# Redesigning a nanobody against a PhnB-like protein

The target is a bacterial PhnB-like domain-containing protein.

Target sequence: MTIEFEVEGQKFTALNGGPQFKFTESISFVVNCGTQEEVDYFWDKLTADGGQESQCGWLKDKFGLSWQIVPTVLIDMLHDKDSRKSEHVMQAMLQMQKIDIKKLKAAYAGK

Starting nanobody, numbered sequentially rather than by an antibody scheme: EVQLVESGGGLVQAGESLRLSCAASGSILRHFTVGWYRQPPGKQREGVAAIINDGSIEYAESVKGRFAISKANAKNTVYLQMNSLRPEDTAVYYCKVDVFTLEYWGQGTQVTVSS

Backbone model:
């Protein structure tokens, strides 16, 4: 189950541990960012004071809560009907911790 | 092209075990939440088990203690070990991977448990 919400003009998506696990307390959040500056801001803010960076845009904050910091352009690129472009973007993203929009755009263009 | 292919289903008797496999294309199982879902005859699809991206594991209450989810990242495969099967476990079993807001589903594998 996913729920979108907005905080301070930023759109977020809440992910439950699965729509069929409604009695679980496991929750993670997706922060949808429009720019690299927003990605960098949330990445730095949420990993501060004992958070942990992880792969593919994932991180854990100091309370152990999981977040994924995602540029909206990545979602658009992965939806591209040209499977070669979407696959190039997927492979580039799989090599990242914090997501880098410039590198995604390069992969999308075949570089 | 993300593809998920389930296998290992079949007809078994109550009390027996089965192991389901879901092979994924690419390395997506390593970094994203992967889970097993099932659709019993005439009922809605329901969650069975999931490995969250941080490695934590969740089970539906009805299968806790009997089923075990695991994955082998080097093989891009997720497994569901189903022990002590009951007739109510009869369903089509699907694997799913959540890549951000994108959901990728397999085609399903039938598990039938006779009394």
């Amino acid at each position: 189950m996913t729920i979108e919400f907005e905080v301070e003009g930023q759109k977020f998506t809440a992910l439950n541990g699965g729509p069929q696990f409604k009695f679980t307390e496991s929750i993670s959040f997706v922060v949808n960012c429009g720019t690299q500056e927003e990605v960098d801001y949330f990445w730095d803010k949420l990993t501060a004071d004992g958070g942990q960076e992880s792969q593919c845009g994932w991180l854990k904050d100091k309370f152990g809560l999981s977040w994924q910091i995602v540029p909206t352009v990545l979602i658009d690129m992965l939806h591209d009907k040209d499977s070669r472009k979407s696959e190039h973007v997927m492979q580039a993203m799989l090599q990242m911790q914090k997501i880098d929009i410039k590198k995604l755009k390069a992969a999308y263009a075949g570089k | 092209e993300v593809q998920l292919v389930e296998s290992g289903g079949g007809l078994v008797q109550a009390g027996e075990s089965l192991r389901l496999s879901c092979a994924a294309s690419g390395s997506i199982l390593r970094h994203f939440t992967v889970g097993w879902y099932r659709q019993p005859p005439g009922k809605q699809r329901e969650g069975v088990a999931a490995i969250i991206n941080d490695g934590s594991i969740e089970y539906a209450e009805s299968v806790k203690g009997r089923f075990a989810i695991s994955k082998a990242n080097a093989k891009n495969t997720v497994y569901l070990q189903m022990n002590s099967l009951r007739p109510e476990d009869t369903a089509v079993y699907y694997c799913k991977v959540d890549v951000f807001t994108l959901e990728y589903w397999g085609q399903g594998t039938q598990v039938t448990v006779s009394s």

All structures and binding effects described here are computed predictions, not measurements.

## 1. V99T

Replacing V99 in the binder's CDR3 loop with threonine sharply reduces predicted binding. Valine rests against M90 on a target helix, whereas the variant cannot be placed reliably. The two side chains are similar in size, so the likely cost is a hydroxyl facing a nonpolar surface. The starting sequence remains the template, the design on which further replacements are made.

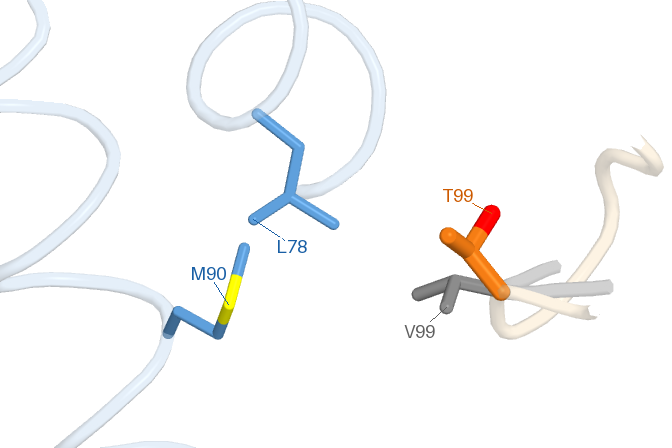
V99T beside target L78 and M90, with the old side chain gray, the new one orange and target residues blue. The close-ups each come from a single predicted structure, whose polar contacts are dashed; the description keeps to bonds found in a majority of the models.

## 2. I52F

With I52F in CDR2, the modelled interface improves. Isoleucine has no consistent partner, while the longer phenylalanine reaches target loop residue S26, which may explain the gain. This design becomes the template.

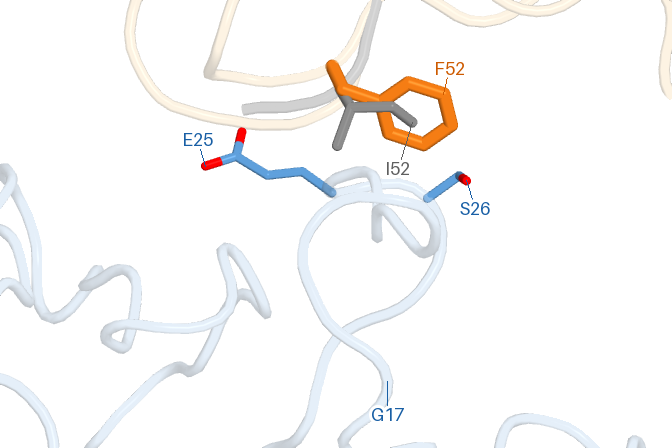
I52F with target G17, E25 and S26.

## 3. F32Y and N53Q

Pairing F32Y in CDR1 with N53Q in CDR2 ranks far lower. In the template, F32 lies against target C56 and M93, and N53 against target W58; the variant has no dependable binding geometry. Tyrosine's hydroxyl may suit the nonpolar patch poorly, but either replacement could be responsible.

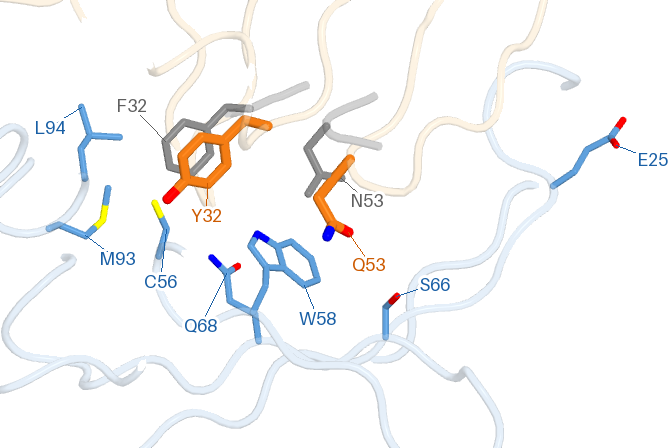
F32Y and N53Q with target residues including C56, W58 and M93.

## 4. L102H

Computed binding goes down with L102H in CDR3. Leucine touches L78 and H79 on a target helix. Histidine hydrogen-bonds to H79 but loses L78, and contacts appear elsewhere with target G17 and F21. These additions apparently do not repay the lost hydrophobic packing.

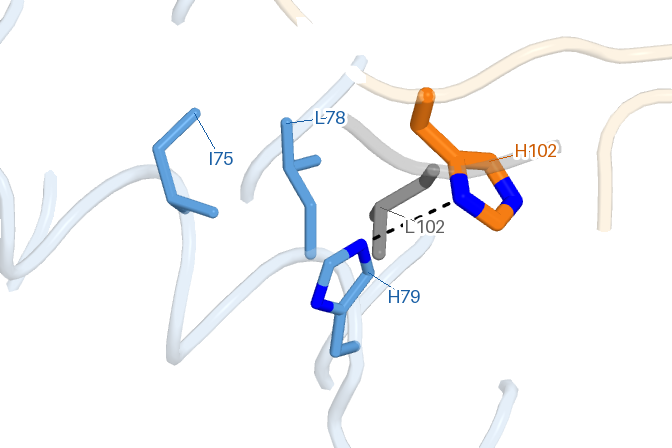
L102H with target I75, L78 and H79.

## 5. F100I

The CDR3 replacement F100I comes out behind in the prediction. Phenylalanine occupies a largely hydrophobic pocket formed by target Q68, V70, L74, I75, L78 and M93. Isoleucine picks up target C56 but gives up Q68, L74 and L78, suggesting that a smaller, branched side chain cannot span the pocket.

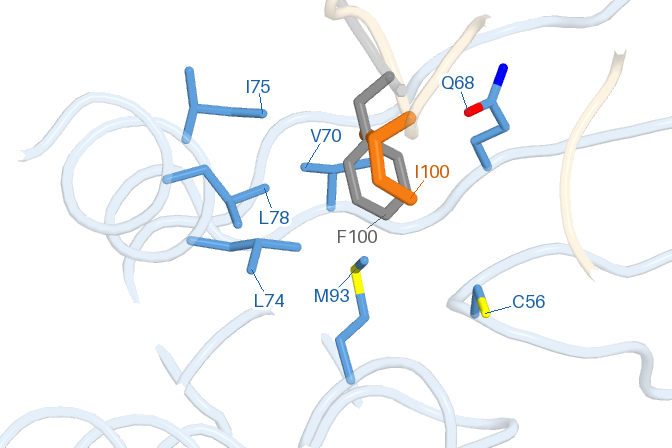
F100I with target residues including Q68, L74 and L78.

## 6. F52L, E58S and L102V

Predicted binding is essentially unchanged by F52L and E58S in CDR2 together with L102V, so the template stays. Binder positions 52 and 58 both move from target S26, which E58 only grazes, to F23. Valine at 102 keeps target L78 and H79 and adds I75. Each replacement may be tolerated, or their effects may cancel.

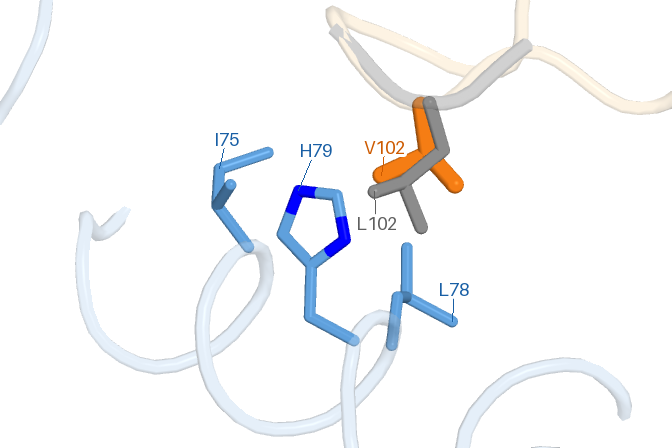
L102V with target I75, L78 and H79.

## 7. I28Y, E58L and F100Y

Combining I28Y in CDR1 with E58L and F100Y ranks about level with the template, which is retained. Tyrosine at 100 preserves the pocket contacts and hydrogen-bonds to the backbone of target C56. However, binder position 28 trades packing against target M90 for a glancing touch on L94, and L58 only brushes target F21 and K22. The pocket seems to accept another aromatic ring, though its separate effect is unknown.

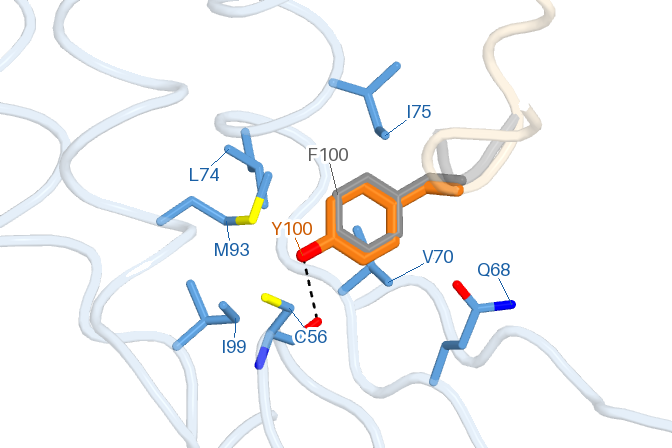
F100Y with target residues including C56, V70 and M93.

## 8. F32G and D54Q

The modelled interface deteriorates severely when F32G accompanies D54Q in CDR2. Glutamine removes a negative charge close to target E25, which might be expected to help, but glycine deletes the ring that meets target C56 and M93. No convincing complex emerges. Lost packing and a more flexible CDR1 are plausible causes, although the two replacements cannot be separated.

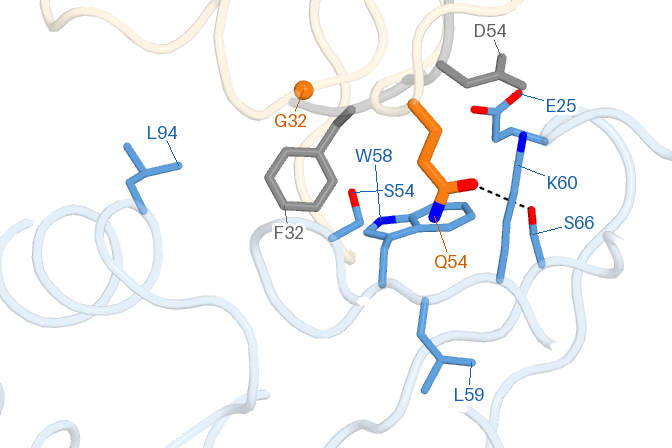
F32G and D54Q with target residues including E25, W58 and K60.

## 9. V99Y and T101M

Together, V99Y and T101M in CDR3 send computed binding steeply down. The template's V99 contacts target M90, and its T101 skims target I75; the variant's placement is uncertain. Larger side chains on both sides of binder F100 may keep the loop from seating.

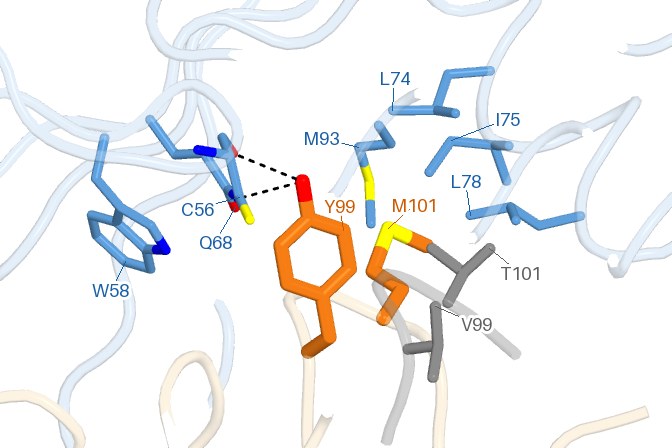
V99Y and T101M with target residues including I75, L78 and M93.

## 10. D54R and F100K

The design carrying D54R and F100K ranks lower. Arginine could in principle attract target E25, but lysine substitutes a charge for the ring in the hydrophobic pocket. Burying that charge is the likelier problem, though there is no trustworthy structure to support this reading.

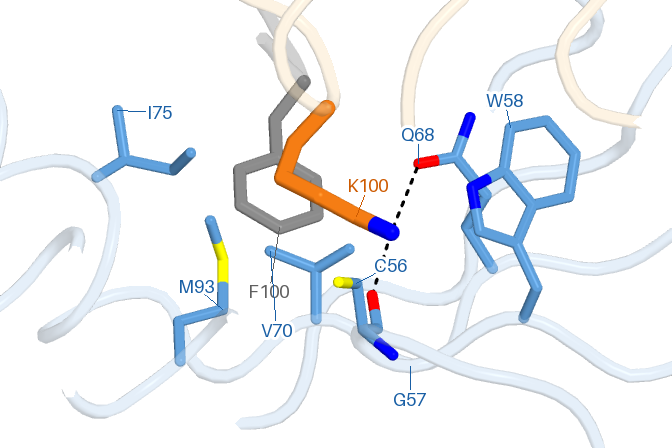
F100K with target residues including V70, I75 and M93.

## 11. N53T, F100L and L102F

Predicted binding is greatly reduced by N53T, F100L and L102F. They alter the residues facing target W58, the pocket and the L78–H79 patch all at once. With no well-defined arrangement for the new complex, contacts cannot show which replacement matters most.

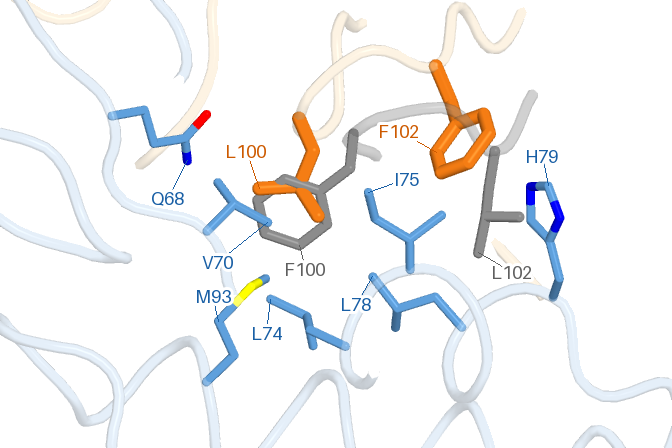
F100L and L102F with target residues including V70, L78 and H79.

## 12. F100D

On its own, F100D falls far behind in the prediction. The ring contacting target V70, L74 and their neighbors is gone, and the binder finds no clear docking position. Aspartate is probably both too short for the pocket and too costly to strip of water.

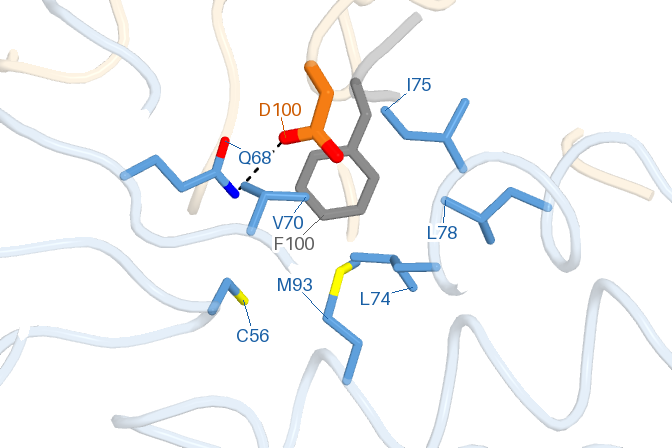
F100D with target residues including V70, L74 and M93.

## 13. I28L, F52A and L102I

Predicted binding is improved by I28L, F52A and L102I, and all three enter the template. Leucine at 28 maintains contact with target M90, while isoleucine at 102 adds target I75 to L78 and H79. Alanine at 52 loses target S26, so the ring introduced earlier is dispensable in this combination. A closer fit along the helix may contribute, but no replacement can be credited alone.

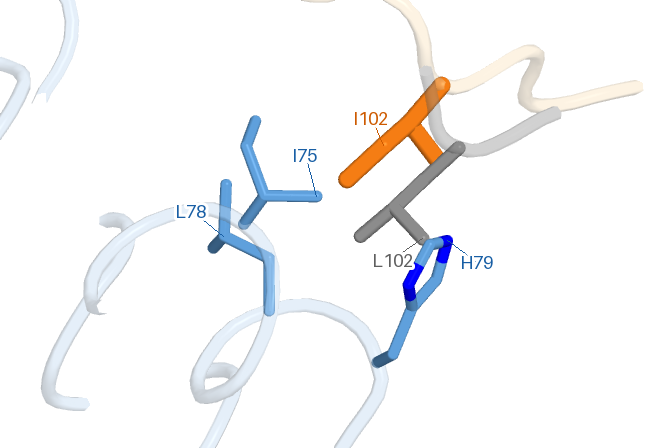
L102I with target I75, L78 and H79.

## 14. H31D, Y59W and T101S

With H31D in CDR1, Y59W in CDR2 and T101S in CDR3, the modelled interface deteriorates. Aspartate retains histidine's contacts with target Q55 and C56 and the backbone hydrogen bond to W58. Tryptophan merely grazes target F23, and serine, like threonine, skims target I75. Binder I102 loses its I75 contact, but otherwise the contacts explain little.

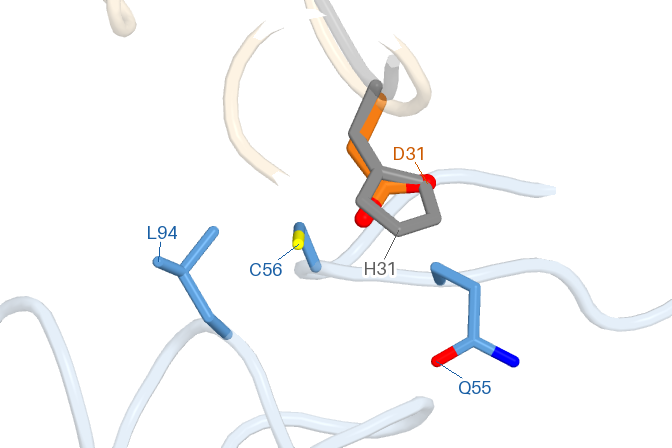
H31D with target Q55, C56 and L94.

## 15. T33P and N53R

Computed binding goes up with T33P in CDR1 and N53R, making this the new template. Threonine only brushes target G17, whereas proline sits against target W58. Arginine keeps asparagine's W58 contact and adds a salt bridge to target E25 and a hydrogen bond to target S54.

Nearby, binder F32 also reaches W58, binder D54 gains a backbone hydrogen bond to E25, and binder S56 meets target T24. Proline may stiffen its loop while arginine complements the acidic E25, but the gain belongs to the pair.

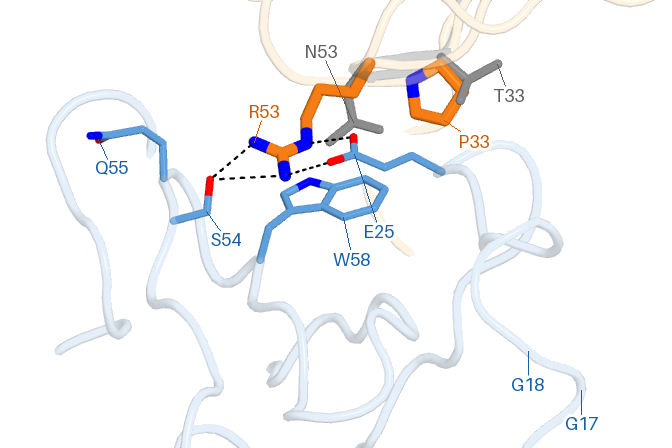
T33P and N53R with target residues including E25, S54 and W58.

## 16. F100M

F100M ranks lower than the template. Methionine retains much of the pocket, exchanging target M93 for I99, but binder H31 loses its backbone hydrogen bond to target W58, and binder F32 loses its packing there. A flexible chain may anchor the binder less precisely than a flat ring, with effects reaching CDR1.

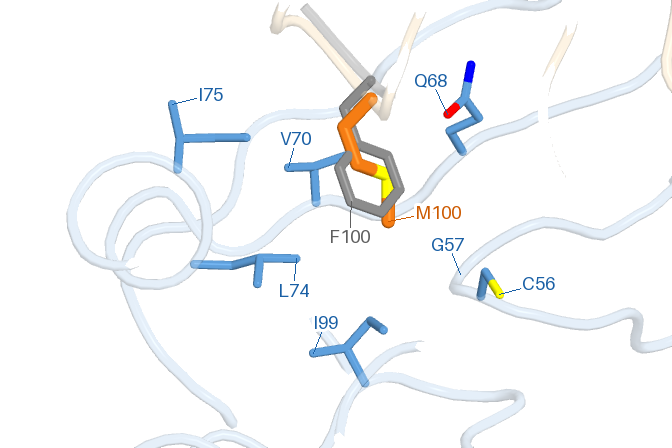
F100M with target residues including V70, L74 and I99.

## The final design and what the target favors

Design 15 is the best overall, carrying I28L, T33P, I52A, N53R and L102I relative to the start. It ranks far higher than the starting nanobody, and its interface is predicted with moderate confidence.

Final sequence: EVQLVESGGGLVQAGESLRLSCAASGSLLRHFPVGWYRQPPGKQREGVAAIARDGSIEYAESVKGRFAISKANAKNTVYLQMNSLRPEDTAVYYCKVDVFTIEYWGQGTQVTVSS

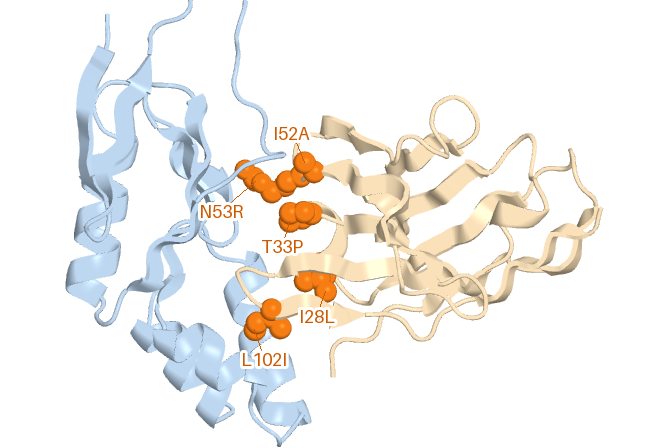
The final complex, with the target pale blue, the binder pale orange and side chains that differ from the start as orange spheres.

The predictions favor an aromatic anchor at binder position 100, in the pocket around target V70, L74, I75 and M93. Phenylalanine serves well, and tyrosine is tolerated in combination. Beside it, they favor an aliphatic residue at 102 against target I75, L78 and H79, and another at 28 against target M90. Valine at 99 is worth keeping.

A second patch centers on target C56, W58 and E25. Here the predictions favor retaining binder H31 and F32 and pairing proline at 33 with arginine at 53, which combines nonpolar packing with a salt bridge. Position 52 need not be large.

The predictions argue against charged or nonaromatic residues at 100 and polar replacements at 99 or 102. Changing F32 or enlarging both neighbors of F100 also looks risky, although that evidence comes only from combined replacements.